# Substitutions in a minibinder against a Streptomyces anti-sigma factor antagonist

The starting design is an 84-residue minibinder that lays its first two helices across a largely helical face of its target, an anti-sigma factor antagonist from Streptomyces.

Target sequence: MTSNDRADWPARLSAVHRVVDGVRIATLHGEIDYDETDILRQALLPEGQPVLPVVADMSGVTFLDSSGINVLLRISQQVSRLRIAAPTESVRRVLALVGADTVIDCHPTVEDALHA

Starting design: SDREIQEKILGAFLERAPAEPNPPGYLSLFLDIFLEDNSDVAFDLLENNEALRRFARKYDAEETVARAIARYRERVAARGRAAQ

Structure prediction before any mutation:
């Protein structure tokens, strides 16, 4: 496979999650726009599992638009605490521009977010 | 509450935007994000918030606010038709 077009990669966002000491850590990689909002929502608030405080590790997130920000804002109202860890500078800037950082705490690392 | 969260978000934008090089340039992006939630609370705040109205008048951006409100009203009307 030699193309810059990765046709064998149908999803632009991959997400895994695990629970550490009662906190869900969702590790996100890729791009988040309207087409990825269901994957994002399932990673942060999976159906059929306990509602827990969440750390969203966004170190692998290269793009975040308004639809992704709105999912984050909605999740922040549904869990006891939502924290963002390791956002890129561009993601941090867009969160600050629209004021989302006033209701969602951002931390430079997952370790910092877990101990906050 | 949902209203407290939306008030914080709107307040932060109105406080921070004047410090940017082109304050009205970010208004359209902000309104798209703020209204994407489609909540009646967000819409009510935009229609009735005097600080937003003063901001729009100061930066000659009243048409930008009016267009965002009109887009929201069209989305709400479309949802009402689809539910019938």
């Amino acid at each position: 496979m030699t193309s810059n077009d990765r046709a064998d990669w149908p999803a632009r966002l991959s997400a895994v999650h695990r629970v550490v000491d009662g906190v869900r850590i969702a590790t996100l990689h890729g791009e988040i726009d309207y087409d990825e909002t269901d994957i994002l929502r399932q990673a942060l608030l999976p159906e059929g599992q306990p509602v827990l405080p969440v750390v969203a590790d966004m170190s692998g997130v290269t793009f975040l638009d308004s639809s992704g920000i709105n999912v984050l804002l909605r999740i922040s109202q549904q869990v006891s605490r939502l924290r963002i860890a390791a956002p890129t500078e561009s993601v941090r800037r867009v969160l600050a521009l629209v004021g989302a950082d006033t209701v969602i705490d951002c931390h430079p690392t997952v370790e910092d977010a877990l101990h906050a | 509450s949902d209203r407290e969260i939306q008030e914080k978000i709107l307040g932060a934008f109105l406080e921070r935007a004047p410090a940017e090089p082109n304050p009205p340039g970010y208004l359209s992006l902000f309104l798209d994000i703020f209204l994407e939630d489609n909540s009646d609370v967000a819409f009510d705040l935009l229609e009735n918030n005097e600080a937003l109205r003063r901001f729009a008048r100061k930066y000659d951006a009243e048409e930008t606010v009016a267009r965002a409100i009109a887009r929201y009203r069209e989305r709400v009307a479309a949802r009402g038709r689809a539910a019938q």

All structures and binding outcomes here are computed predictions, with no experiment behind them.

On binder helix 1, I5 rests against target Q77 and V103, K8 against target V103, and I9 against target L73. Binder R16 hydrogen-bonds to the backbone of target A96 and forms a salt bridge with target D101.

On binder helix 2, Y26 meets target L97, F30 meets target V98, and I33 lies against target S66, I69 and V98. Target N70 touches binder E36 and shares a backbone hydrogen bond with binder I33. Binder D37 engages target R74 through a salt bridge and a backbone hydrogen bond.

Each round makes one substitution in the running best, initially this design.

## Round 1: E36D

Problem: Is it correct to say that E36D outperforms the running best in predicted binding?

Solution: No; the two are on par, and E36 stays.

The shorter acid on helix 2 still touches target N70. Elsewhere, binder K8 gains a hydrogen bond to the backbone of target T102 and binder E20 reaches target R93 and L97, while binder I5 leaves target Q77. These shifts bring no net advantage.

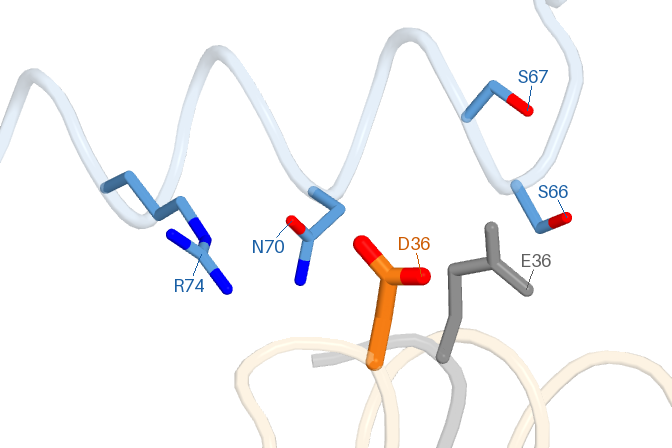
E36D beside target S66, S67, N70 and R74, with the old side chain gray, the new one orange and target residues blue. Throughout, dashed lines are the polar contacts of just the one model drawn; the discussion ignores those that don't recur across predictions.

## Round 2: R16L

Problem: Briefly, what does R16L do to predicted binding?

Solution: It impairs it, so R16 is kept.

Arginine reaches from helix 1 to target D101 and the backbone of target A96. Leucine's side chain offers neither a charge nor a hydrogen-bond donor, and the variant cannot be placed reliably on the target. Losing those polar links is the likely cause.

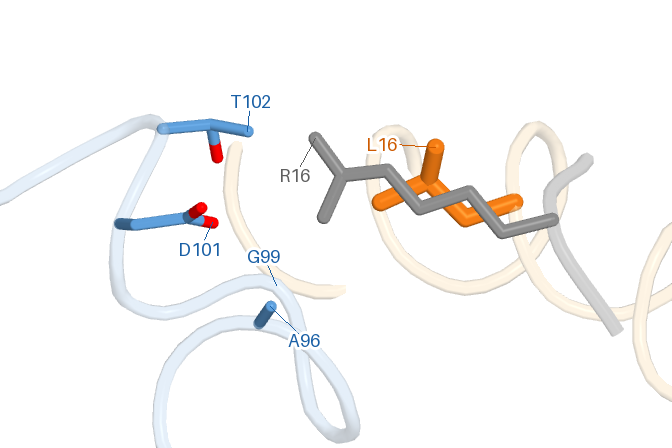
R16L with target A96, G99, D101 and T102.

## Round 3: I5V

Problem: Is I5V expected to weaken or strengthen binding?

Solution: Neither; the prediction is steady, and I5 remains.

Valine is one carbon smaller than the helix 1 isoleucine that touches target Q77 and V103. The variant's placement is uncertain, so its contacts cannot explain the tie.

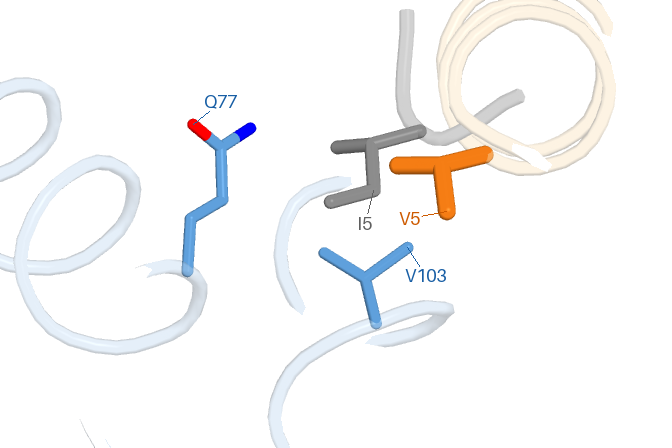
I5V near target Q77 and V103.

## Round 4: E36T

Problem: Up, down or flat: where does E36T take modelled binding?

Solution: Flat, so the starting design remains the running best.

Threonine keeps the contact with target N70, suggesting that this spot needs no negative charge. Binder E20 picks up target R93 and L97, and binder K8 moves from target V103 to T102. Meanwhile, binder I9 loses target L73, and binder I33 loses its backbone hydrogen bond with target N70.

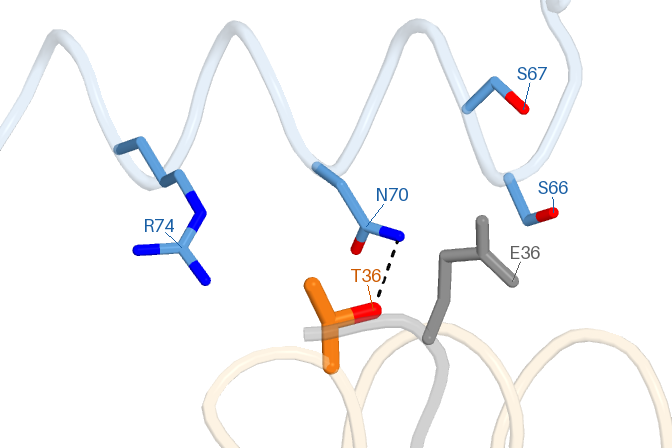
E36T alongside target S66, S67, N70 and R74.

## Round 5: I9M

Problem: Is it correct to say that I9M beats the running best in predicted binding?

Solution: Yes, by a wide margin. I9M is carried forward.

Both residues reach from helix 1 to target L73, and binder E20 gains a salt bridge with target R93. That bridge also appears in the two ties at position 36, so it is unlikely to explain the gain alone. Flexible, unbranched methionine may fit this nonpolar surface better than isoleucine, which branches next to the backbone.

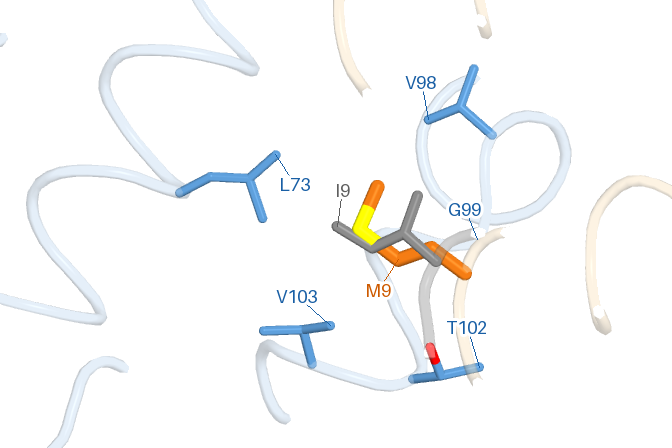
I9M among target L73, V98, G99, T102 and V103.

## Round 6: F43Y

Problem: In brief, how does F43Y affect computed binding?

Solution: It has no appreciable effect, and F43 stays.

This position on binder helix 3 makes no lasting contact with the target as either residue, so tyrosine's added hydroxyl has no evident partner there.

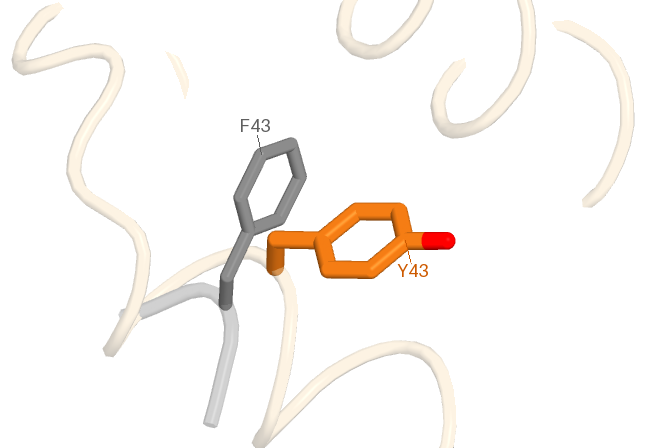
F43Y, with no target residue close enough to be drawn.

## Round 7: M9W

Problem: Does M9W weaken or strengthen predicted binding?

Solution: It weakens it greatly, so M9 is retained.

Methionine lies against target L73, whereas the tryptophan variant has no dependable docked position. All three residues tried here are hydrophobic, so shape probably matters: a broad, rigid ring system may not fit where a slender chain does.

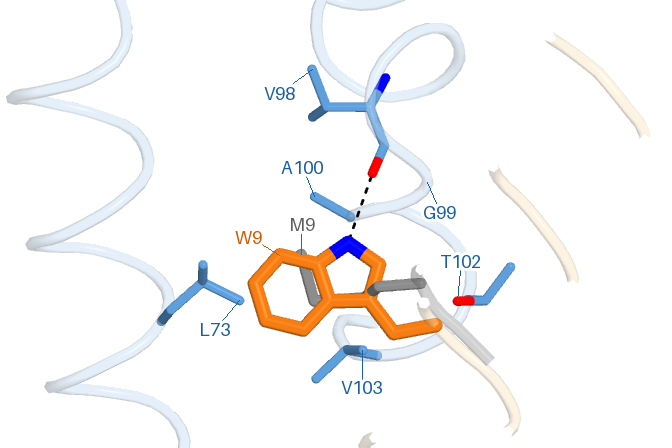
M9W among target L73, V98, A100 and V103.

## Round 8: R16V

Problem: Does R16V send predicted binding up, down or leave it flat?

Solution: Down, and steeply. R16 stays.

Valine is short and nonpolar, unable to reproduce arginine's bonds to target A96 and D101, and no trustworthy arrangement of the complex emerges. As with leucine, a hydrocarbon side chain seems a poor replacement, even with binder M9 present.

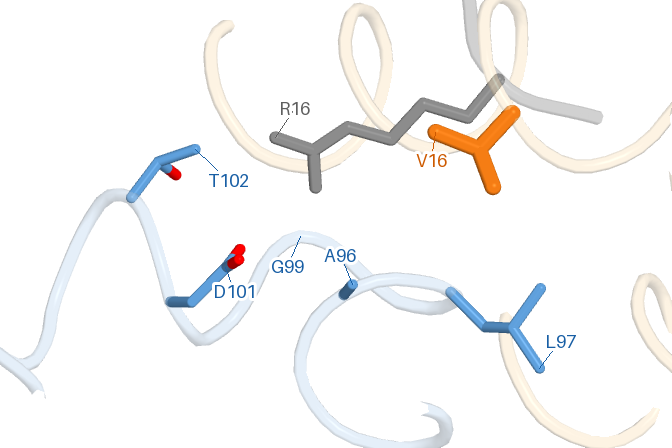
R16V near target A96, L97, D101 and T102.

## Round 9: D37H

Problem: Is it correct that D37H is predicted to bind better than the running best?

Solution: No; it performs about equally and is not adopted.

On helix 2, aspartate's salt bridge with target R74 gives way to a hydrogen bond with target N70 and packing against target N70, L73 and R74. The new contacts plausibly offset the lost charge pair.

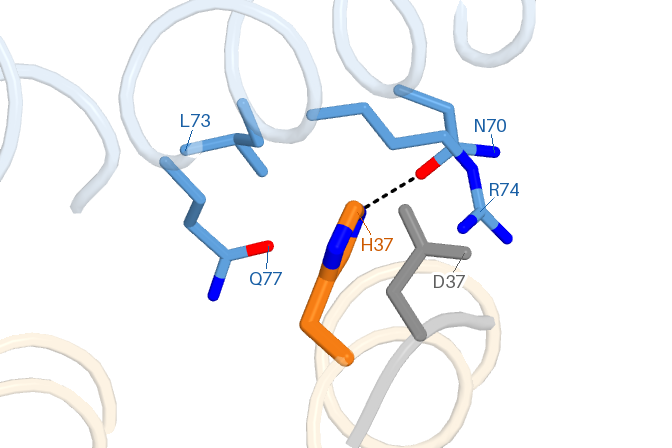
D37H with target N70, L73, R74 and Q77.

## Round 10: I5F

Problem: Briefly, what does I5F mean for modelled binding?

Solution: No real change, so I5 is kept.

In the running best, isoleucine touches target V103. The larger phenylalanine also reaches target L73 and Q77. There appears to be room for a ring, but touching more residues does not by itself improve a design.

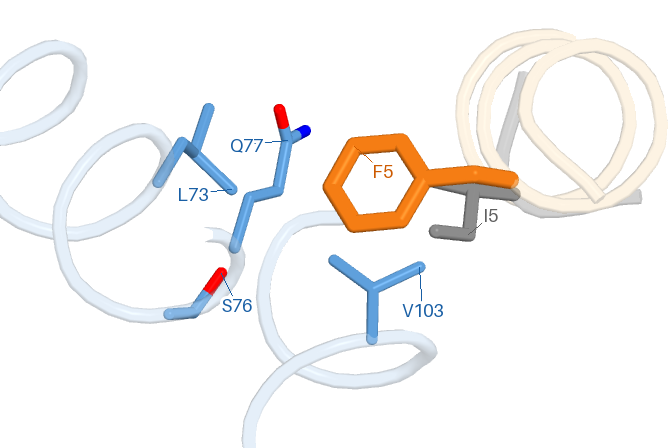
I5F beside target L73, S76, Q77 and V103.

## Round 11: R16E

Problem: Is R16E predicted to weaken or strengthen binding?

Solution: To weaken it sharply. The running best keeps R16.

Glutamate cannot donate arginine's hydrogen bond to the backbone of target A96, and its charge would be expected to repel target D101. The variant's position is unresolved, so repulsion remains an inference. What all three replacements share is the loss of a long, positively charged donor.

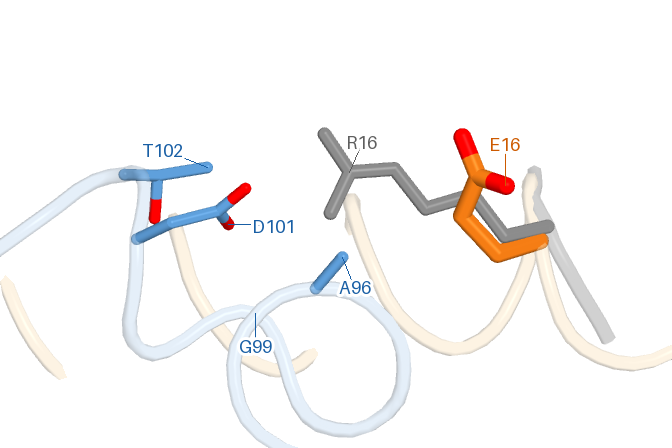
R16E near target A96, G99, D101 and T102.

## Round 12: Y26W

Problem: Up, down or flat: how does computed binding respond to Y26W?

Solution: Flat, and Y26 remains.

Either aromatic side chain on helix 2 leans on target L97. The bigger ring finds no additional partner, which suggests that tyrosine already covers this leucine adequately.

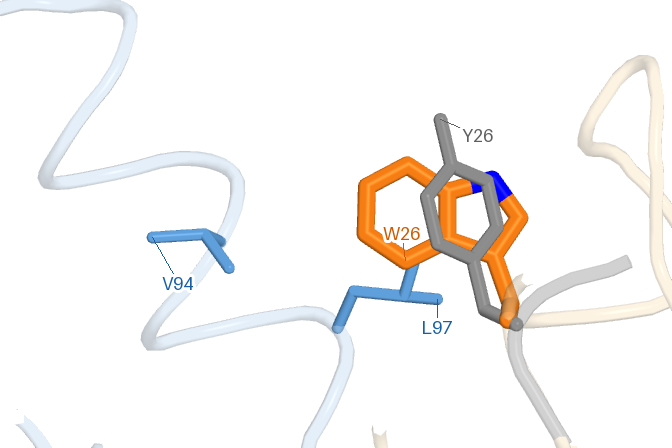
Y26W with target V94 and L97.

## Round 13: E20Y

Problem: Is it correct to say that E20Y surpasses the running best in predicted binding?

Solution: No; they are level, and E20 stays.

This binder loop residue trades its salt bridge with target R93 for contact with target L97, which binder L29 now touches as well. Nonpolar packing seems to make up for the charge pair without exceeding it.

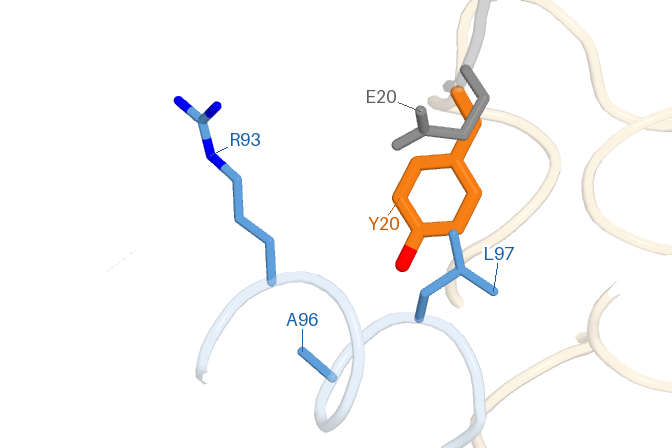
E20Y beside target R93, A96 and L97.

## Round 14: D37L

Problem: In short, what does D37L do to predicted binding?

Solution: It improves it greatly. D37L joins I9M in the running best.

The salt bridge with target R74 disappears. Leucine instead lies against that arginine and shares a backbone hydrogen bond with it, and binder E36 gains such a bond too. Arginine has a hydrocarbon stem beneath its charged tip, which may suit leucine better than aspartate or the more polar histidine. The backbone bonds hint that helix 2 also seats more favorably.

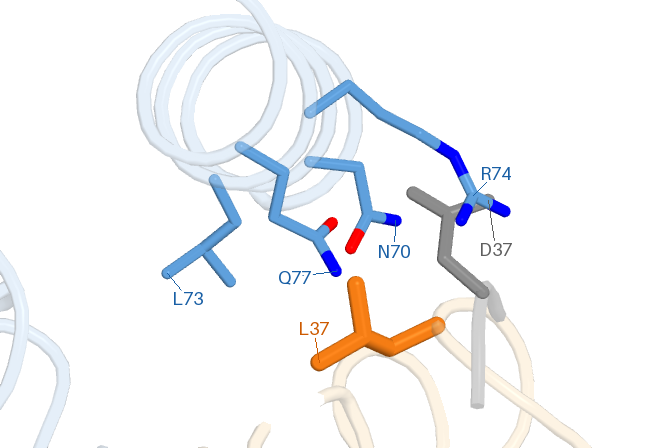
D37L among target N70, L73, R74 and Q77.

## Round 15: K8T

Problem: Does K8T weaken or strengthen modelled binding?

Solution: It weakens it, so K8 is retained.

Lysine only grazes target T102, while threonine settles against it, so the contacts do not explain the decline. One possibility is that threonine, a poorer helix former, unsettles binder helix 1.

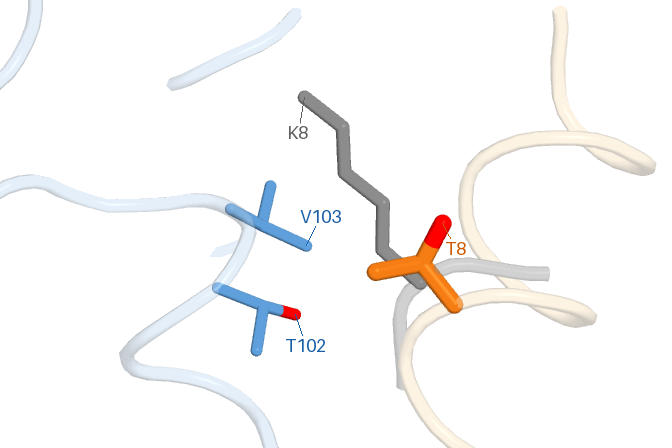
K8T next to target T102 and V103.

## Round 16: F30L

Problem: Up, down or flat: which way does F30L move predicted binding?

Solution: Up. F30L is carried forward with I9M and D37L.

Leucine preserves the contact between helix 2 and target V98. Binder M9 now also reaches target V98 and A100, and binder D2 forms a salt bridge with target R74, although binder E36 loses its backbone hydrogen bond to that arginine. Removing the ring may let helix 1 settle closer to the target.

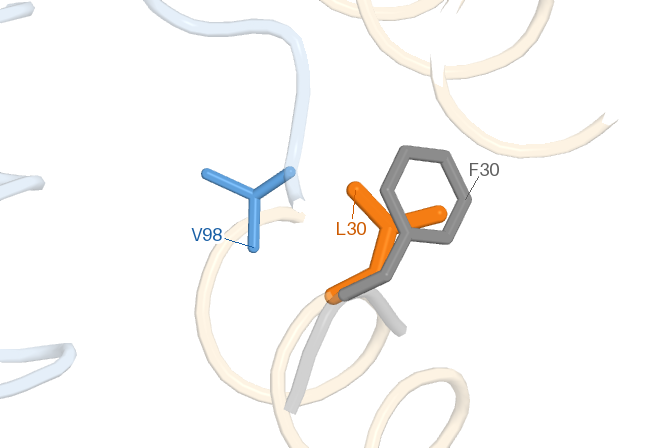
F30L beside target V98.

## Round 17: F43Y

Problem: Is it correct that F43Y, made in this running best, improves predicted binding?

Solution: No; performance is again on par, and F43 stays.

Neither ring on helix 3 holds a steady contact with the target. The substitutions on helix 2 have apparently not drawn this position into the interface.

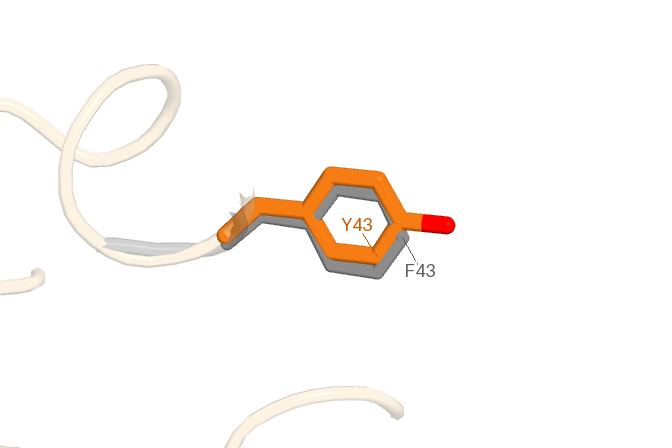
F43Y on the binder, with no target residue near enough to show.

## Round 18: L30V

Problem: Briefly, how does L30V bear on computed binding?

Solution: It makes little difference, so L30 is kept.

Valine touches target V98 just as leucine does. Since leucine outranks phenylalanine and valine matches leucine, the position seems to prefer a smaller aliphatic side chain without demanding one exact shape.

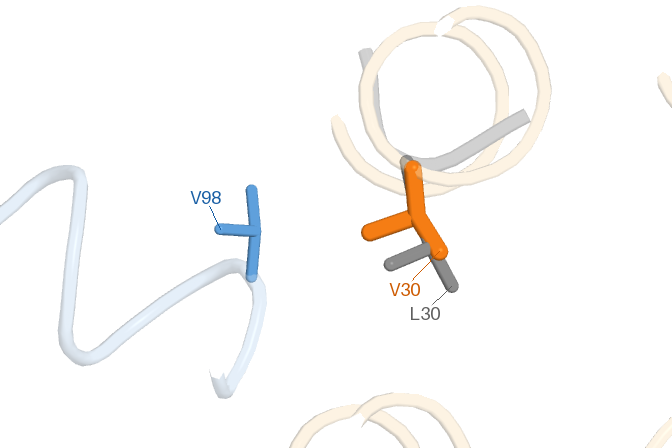
L30V next to target V98.

## The overall best: I9M, F30L and D37L

Final design: SDREIQEKMLGAFLERAPAEPNPPGYLSLLLDIFLELNSDVAFDLLENNEALRRFARKYDAEETVARAIARYRERVAARGRAAQ

This design ranks far above the start in predicted binding, and its interface is modelled with confidence. Binder M9 lies against target L73, V98, G99 and A100. Binder L29, L30 and I33 gather around target V98, while binder F13, E20 and Y26 cover target L97. Binder R16 keeps its links to target A96 and D101, binder D2 and L37 engage target R74, and binder E20 and Y26 make polar contacts with target R93.

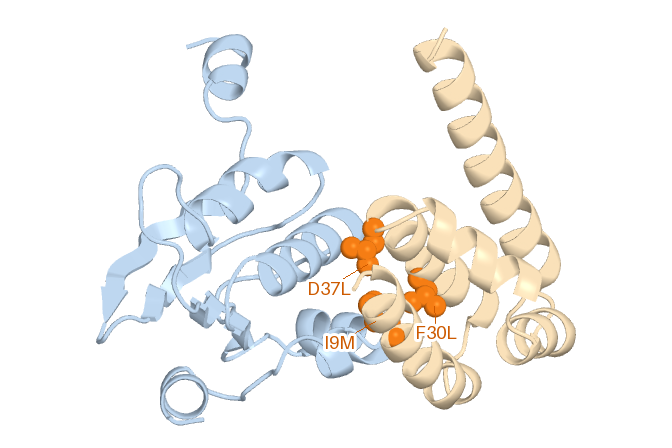
The whole final complex, with the target pale blue, the binder pale orange and the side chains changed by I9M, F30L and D37L as orange spheres.

## What this target wants from a binder

The predictions favor well-fitted nonpolar side chains over target L73, L97 and V98, with a polar anchor alongside. On binder helix 1, that means flexible methionine at position 9 and arginine at 16, facing target A96 and D101. On helix 2, it means leucine at 37 against target R74, and leucine or valine at 30 against target V98. Binder F13, L29 and I33 complete the modelled packing, though no substitution tests them.

Binder positions 5, 20, 26 and 36 accept the alternatives tried without benefit, as does position 43, away from the interface. The predictions argue against tryptophan at 9, leucine, valine or glutamate at 16, and threonine at 8. They also caution against choosing a residue by charge pairing alone: opposite target R74, leucine ranks well above the aspartate that forms a salt bridge.